# Side-chain substitutions in a minibinder against a LysM domain protein

The target is a LysM domain-containing protein from a termite gut metagenome.

Target sequence: MKKVAVLSNQTLYDLAVQHYGTVEATGELFALNPDIRNTPEREDFCFDLPIQPGEIVMNEESRLIKKNRVKELSDKEITTWQEL

Starting binder sequence: MDERLEKIIKEGEKEFDKLIDKAEKEGVKVNVKKIKREFRRAFRRIVLRVFKKLKDVGLSKEDIDEILKEMQKQMLKVLEAIVKLAHQQ

Predicted complex (target, then binder):
Amino acid sequence: MKKVAVLSNQTLYDLAVQHYGTVEATGELFALNPDIRNTPEREDFCFDLPIQPGEIVMNEESRLIKKNRVKELSDKEITTWQEL
Amino acid sequence: MDERLEKIIKEGEKEFDKLIDKAEKEGVKVNVKKIKREFRRAFRRIVLRVFKKLKDVGLSKEDIDEILKEMQKQMLKVLEAIVKLAHQQ
Repeated sequence: MKKVAVLSNQTLYDLAVQHYGTVEATGELFALNPDIRNTPEREDFCFDLPIQPGEIVMNEESRLIKKNRVKELSDKEITTWQEL
Repeated sequence: MDERLEKIIKEGEKEFDKLIDKAEKEGVKVNVKKIKREFRRAFRRIVLRVFKKLKDVGLSKEDIDEILKEMQKQMLKVLEAIVKLAHQQ
């Protein structure tokens, strides 16, 4: 397990792409981070809204990791949320 | 608009419509028109945002296509879960 940063305007999908190279990891990330919150905070967590910036836990040994894609993304920031 | 991107979006919309139509035939009474409209909008919005960002950061075309297809599958799973919850009412 390792800690990774949550950036502004970053959704859980963005974190899955950034650190695993695939959105298939969204469920694993959610399970590993039961205290995860949106920003602004909501009653129900919403997967397509931004995550509160800070840190989350990932499994750096997960079989879901697409190593080729993660290497290509290692110096990029995957942040896709835009307000209207 | 990239033709491959538009194809992925349209294929996803077709799969969403099939899932919702099947649920309606099985007696699940959800607001079919609202769910189709809202889910199509959300899917299209998310895919376009992810596509633009991945292209801007220089990811290969092959990896971008694979990620978008994975996103289509993941969002179909979300829709399936929503329909199942509605069925349990």

All structures and effects on binding described here are computed predictions, and none is a laboratory measurement.

## 1. Ile67→Ala

Ile67, in the binder's helix 3, rests against the target's Val17 and Arg69. With alanine here, predicted binding is weaker, and the starting design remains the parent sequence. The variant has no reliable docked position, so its contacts are unknown. A methyl group is probably too small to cover the surface that isoleucine buries.

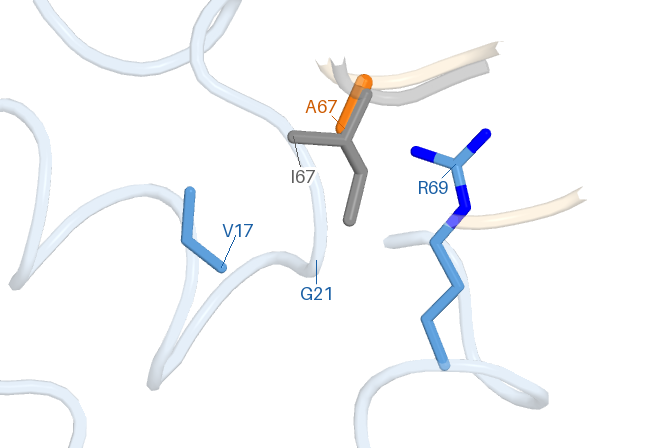
Ile67→Ala overlaid on the parent's pose near Val17, Gly21 and Arg69, with the old side chain gray, the new one orange and target residues blue. Each close-up shows one of several predicted models, with close polar atoms joined by dashes; the text follows the consensus of the predictions, so the two can differ.

## 2. Glu66→Asp

Glu66, also in helix 3, forms a salt bridge with the target's Arg69. Predicted affinity is higher with aspartate, and this variant becomes the parent sequence. The same salt bridge persists, so the contacts do not explain the gain. A shorter side chain may give up less freedom on pairing.

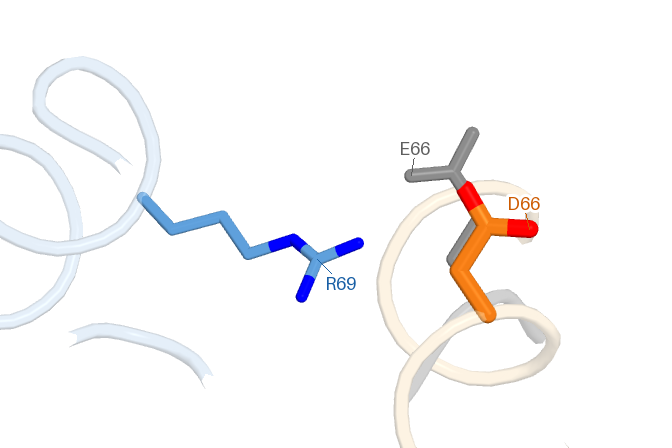
Glu66→Asp beside the target's Arg69.

## 3. Arg45→Glu/Asp63→Trp

Arg45 in helix 2 pairs with the target's Asp48. Asp63 in helix 3 pairs with the target's Arg69, near the like-charged Glu72. Predicted binding is much weaker, and both substitutions are dropped.

No dependable complex emerges. Glutamate would set one acid against another, while tryptophan would replace a charge pair with a bulky ring. Either could be responsible.

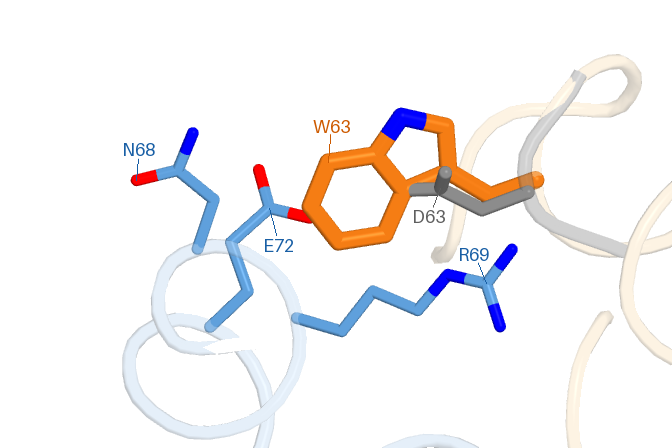
Asp63→Trp with the target's Asn68, Arg69 and Glu72.

## 4. Val50→Ser/Val57→Gln

Both valines lie in helix 2. Val50 only grazes the target's Asp14 and Thr80, whereas Val57 sits against its Lys76 and Ile78. The pair lowers predicted affinity sharply and is discarded.

The binder's placement becomes uncertain. Polar groups are costly to bury without hydrogen-bond partners, which may matter at either site.

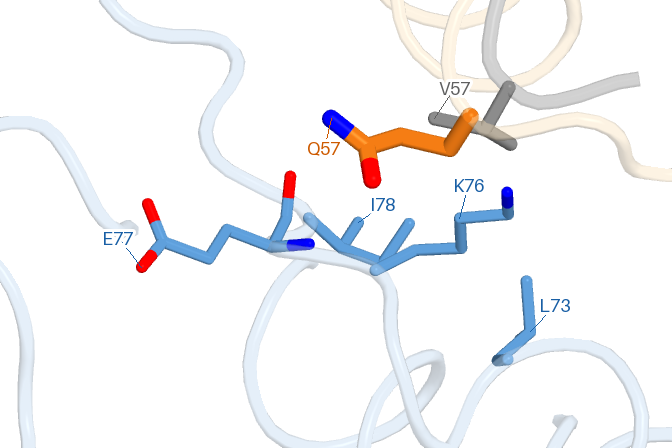
Val57→Gln overlaid on the parent's pose near the target's Leu73, Lys76, Glu77 and Ile78.

## 5. Leu59→Met/Val78→Glu

Leu59, in the loop between helices 2 and 3, lies against the target's Glu72 and Leu73. Val78 in helix 3 just reaches the target's Tyr13. Predicted binding is much stronger, and both substitutions enter the parent sequence.

Met59 keeps leucine's partners, while Glu78 hydrogen-bonds to Tyr13 and lies against both that residue and the target's Phe47. Further hydrogen bonds join the binder's Ser60 backbone to the target's Glu72, and the binder's Gln74 to the target's Thr26. Glutamate's reach and polar tip plausibly suit a tyrosine, but neither substitution is tested alone.

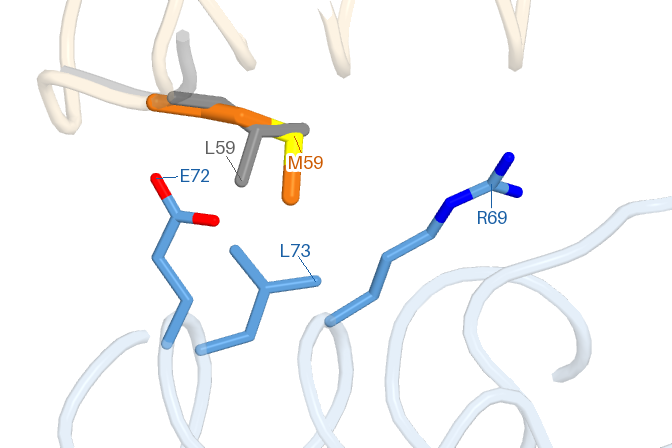
Leu59→Met with the target's Arg69, Glu72 and Leu73.

## 6. Met59→His

Met59 covers the target's Glu72 and Leu73 from the loop. Histidine gives far lower predicted affinity, so methionine stays. The model finds no trustworthy binding arrangement. Since leucine and methionine both fit here, the site seems to prefer an aliphatic, nonpolar side chain to a rigid, polar ring.

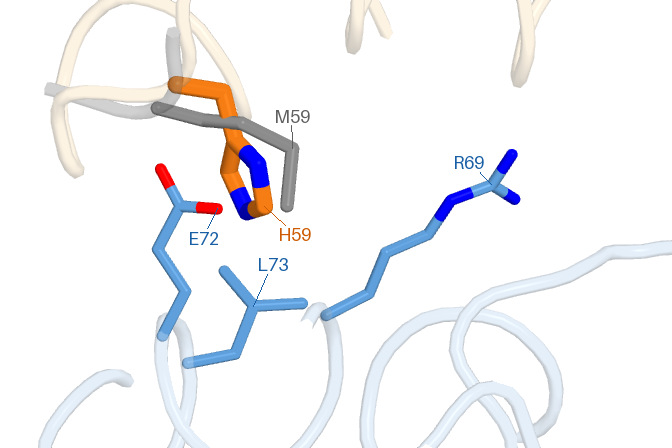
Met59→His overlaid on the parent's pose near the target's Arg69, Glu72 and Leu73.

## 7. Val50→Met

Val50 in helix 2 makes only marginal contact with the target's Asp14 and Thr80. This substitution strengthens predicted binding and is carried forward.

Met50 settles against the target's Val17, Ile78 and Thr80, and the binder's Arg49 shifts its packing from the target's Trp81 to Gln82. The longer side chain probably fills a largely nonpolar space that valine leaves open.

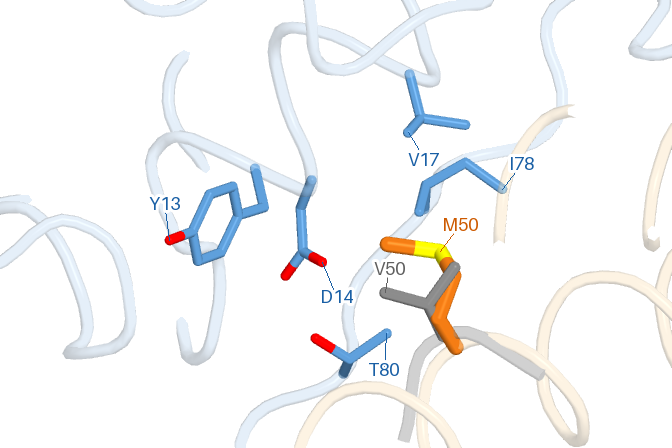
Val50→Met among the target's Tyr13, Asp14, Val17, Ile78 and Thr80.

## 8. Lys53→Asn

Lys53 in helix 2 lies along the target's Ile78 and Thr80. Predicted affinity is lower for the asparagine variant, and lysine is retained.

Asn53 instead meets the target's Trp81 and hydrogen-bonds to its Gln82 backbone. The binder's Arg45 and Arg49 gain polar contacts, including a salt bridge from Arg49 to the target's Asp14. However, the binder's Met50 leaves Ile78 and Thr80, and Arg49 also leaves Thr80. The helix appears to shift, with the new polar contacts failing to repay the lost packing.

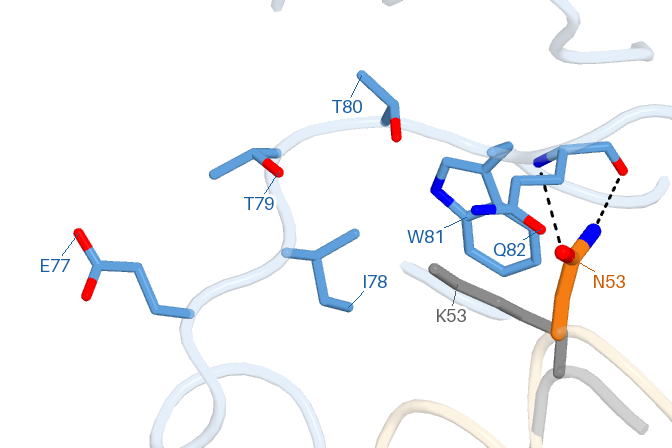
Lys53→Asn beside the target's Glu77 through Gln82.

## 9. Met75→Arg

Met75 in helix 3 brushes the target's Tyr13. Predicted binding is essentially unchanged, and the parent sequence keeps methionine.

Arg75 lies against Tyr13 and forms a salt bridge with the target's Asp48, while the binder's Met50 and Glu70 add contacts. Meanwhile, the binder's Glu78 stops packing against Tyr13, and its Val57 backbone loses a hydrogen bond to the target's Lys76. Gains and losses may simply cancel.

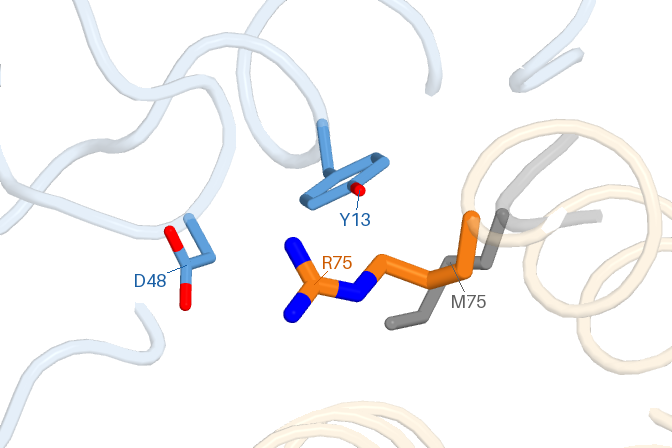
Met75→Arg with the target's Tyr13 and Asp48.

## 10. Lys53→Leu/Glu78→Gly

Lys53 in helix 2 contacts the target's Ile78 and Thr80. Glu78 in helix 3 hydrogen-bonds to the target's Tyr13 and touches its Phe47. Together the substitutions make predicted binding far weaker, and neither is kept.

Leu53 preserves lysine's packing and adds the target's Thr79, but Gly78 has no lasting contact. The binder's Arg49, Val57 and Met59 also lose interactions. Glycine is the likelier cause, since it removes a side chain and tends to destabilize helices, though leucine may contribute.

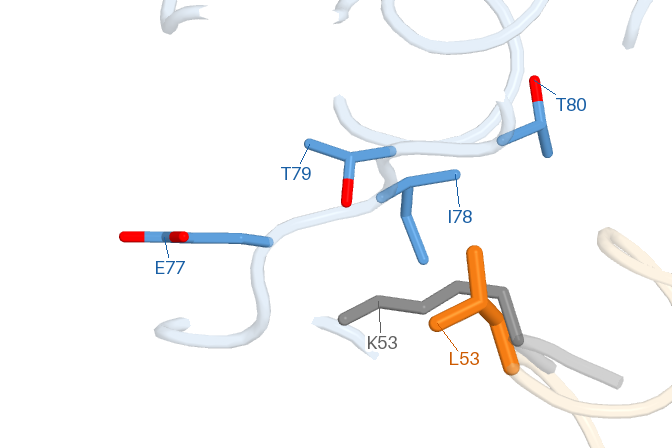
Lys53→Leu with the target's Glu77, Ile78, Thr79 and Thr80.

## 11. Asp63→Glu

Asp63 in helix 3 rests on the target's Arg69 and forms a salt bridge with it, close to the target's Glu72. Predicted affinity stays about level, and aspartate remains.

Glu63 loses Arg69 but is still near Glu72, and hydrogen bonds from the binder's Val57 and Ser60 disappear. These losses do not explain the level result, but they suggest that this salt bridge is dispensable.

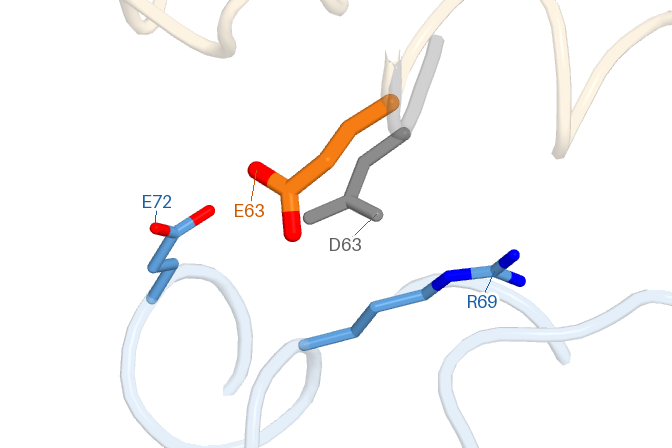
Asp63→Glu near the target's Arg69 and Glu72.

## 12. Ala42→Arg/Met75→Arg

Ala42 in helix 2 scarcely reaches the target's Asp48, and Met75 in helix 3 has only a glancing contact with the target's Tyr13. Predicted binding is stronger, and the parent sequence takes both arginines.

Each forms a salt bridge with Asp48, and the binder's Arg45 now rests on the target's Trp81. Because Met75→Arg alone makes little difference to the same parent, the gain probably depends on Arg42, either by itself or together with Arg75. Arginine supplies both the reach and the complementary charge that alanine lacks.

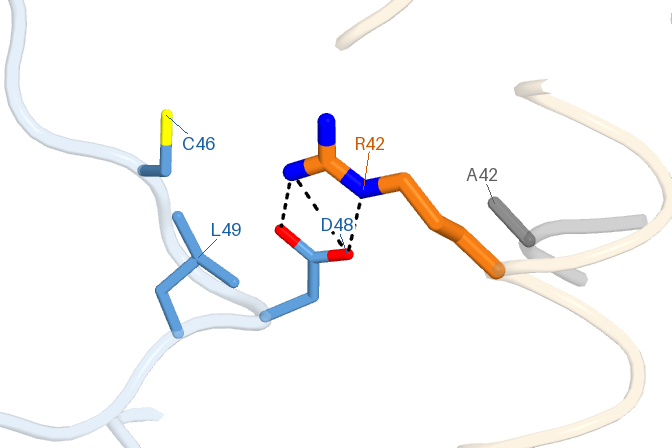
Ala42→Arg with the target's Cys46, Asp48 and Leu49.

## 13. Arg45→Lys

In the current parent sequence, Arg45 of helix 2 lies against the target's Trp81. Lysine leaves predicted affinity much the same and is not adopted. Lys45 makes no persistent contact with the target, so the Trp81 interaction seems to contribute little.

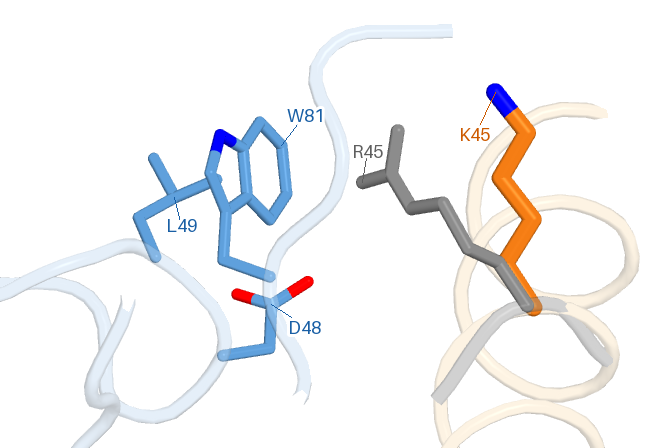
Arg45→Lys near the target's Asp48, Leu49 and Trp81.

## 14. Gln74→Ile/Glu78→Leu

Both positions belong to helix 3. Gln74 hydrogen-bonds to the target's Thr26 and contacts its Tyr13, Val23 and Phe47, while Glu78 hydrogen-bonds to Tyr13 and touches Phe47. Predicted affinity falls steeply, so the parent sequence stands.

Ile74 retains only Val23, and Leu78 only Phe47. The binder's Ile46 also loses Tyr13. Although this patch is aromatic, it presents hydroxyl groups that purely nonpolar side chains cannot satisfy. That is a plausible cause, with each substitution's share unknown.

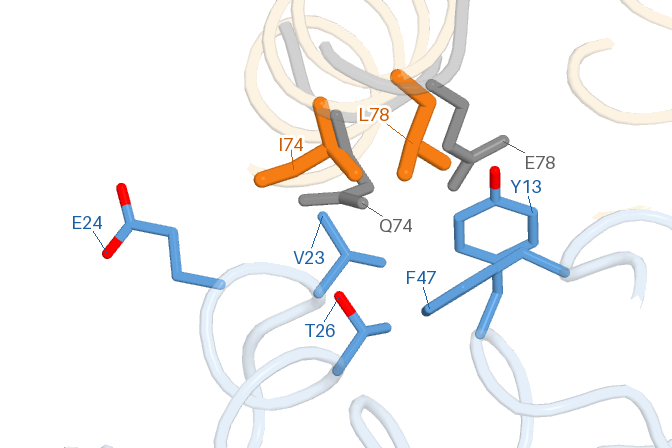
Gln74→Ile/Glu78→Leu with the target's Tyr13, Val23, Glu24, Thr26 and Phe47.

## 15. Glu70→Ile

Glu70 in helix 3 lies across the target's Thr22, Val23 and Glu24, close to the last one's negative charge. It hydrogen-bonds to Thr22 and the Val23 backbone and forms a salt bridge with the target's Arg69. With isoleucine, predicted binding is much weaker, and the substitution is rejected.

Ile70 still touches Val23 and Glu24 but makes none of the polar interactions. The binder's Met59 and Ser60 also lose contacts with the target's Glu72. The carboxylate's network evidently outweighs any repulsion from Glu24.

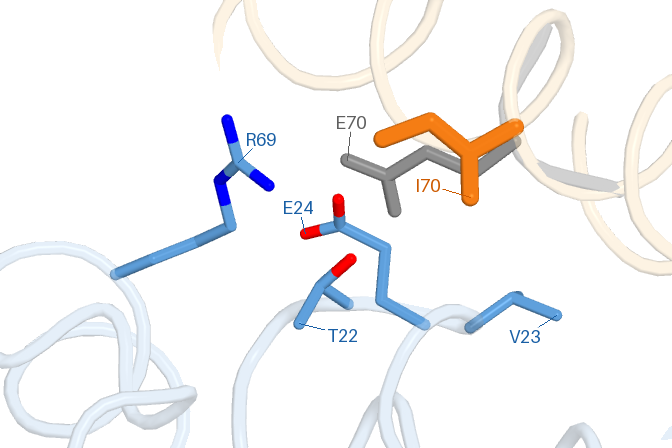
Glu70→Ile with the target's Thr22, Val23, Glu24 and Arg69.

## 16. Glu70→Arg/Glu78→Arg

In helix 3, Glu70 links the target's Thr22, Val23 and Arg69 beside its Glu24, and Glu78 engages its Tyr13 and Phe47. Reversing both charges gives far lower predicted affinity, and the glutamates stay.

Arg70 forms a salt bridge with Glu24 but abandons the other partners. Arg78 keeps Phe47 without the Tyr13 hydrogen bond, and the binder's Arg42 loses its salt bridge to the target's Asp48. The new charge pair probably cannot replace the lost network, although the two reversals are not separated.

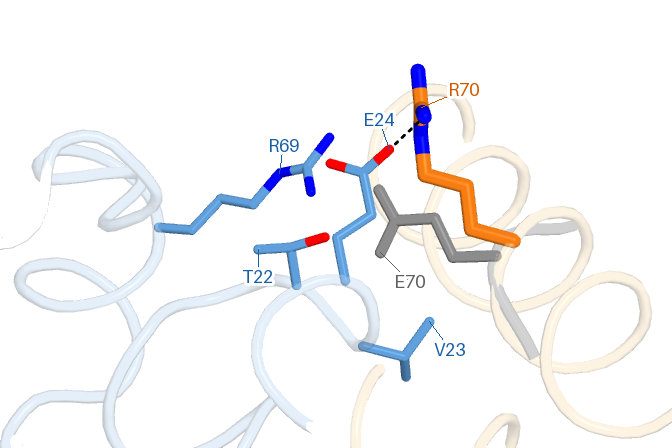
Glu70→Arg with the target's Thr22, Val23, Glu24 and Arg69.

## What the predictions favor for this target

The best design overall is variant 12, with much stronger predicted binding than the starting design and a confidently modelled interface. It carries Ala42→Arg/Val50→Met/Leu59→Met/Glu66→Asp/Met75→Arg/Val78→Glu.

Final binder sequence: MDERLEKIIKEGEKEFDKLIDKAEKEGVKVNVKKIKREFRRRFRRIVLRMFKKLKDVGMSKEDIDDILKEMQKQRLKELEAIVKLAHQQ

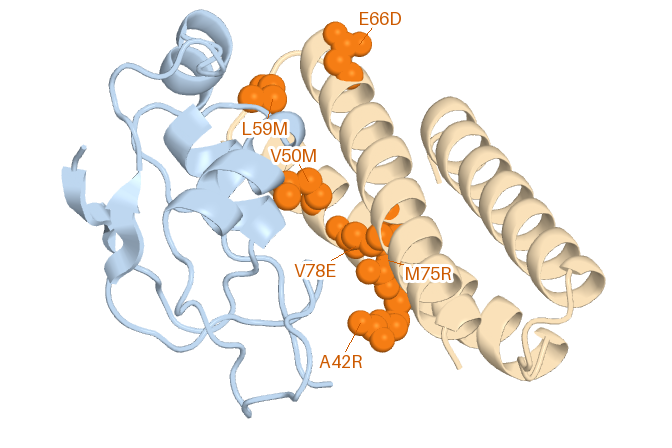
The final complex, with the target pale blue, the binder pale orange and side chains that differ from the start as orange spheres.

The predictions favor substantial nonpolar side chains over the target's Val17, Leu73 and Ile78, supplied by the binder's Ile67, Met59 and Met50. Binder Lys53 adds a long side chain along the target's Ile78 and Thr80. Alanine at binder position 67, histidine at 59 and asparagine at 53 are best avoided.

On helix 3, the predictions favor precise polar partners. The clearest case is the binder's Glu70, which joins the target's Thr22, Val23 backbone and Arg69. Binder Gln74 and Glu78 appear to serve the target's Thr26 and Tyr13 similarly, though that evidence comes from paired substitutions. Variants that replace any of these polar residues fare much worse, even when they remove a like-charge neighbor.

Elsewhere, the favored charges are aspartate at binder position 66, facing the target's Arg69, and arginine at 42, alongside Arg75, facing the target's Asp48. Binder positions 45 and 63 tolerate substitutions that preserve charge. A new salt bridge is not enough to raise predicted affinity when it costs existing packing or hydrogen bonds.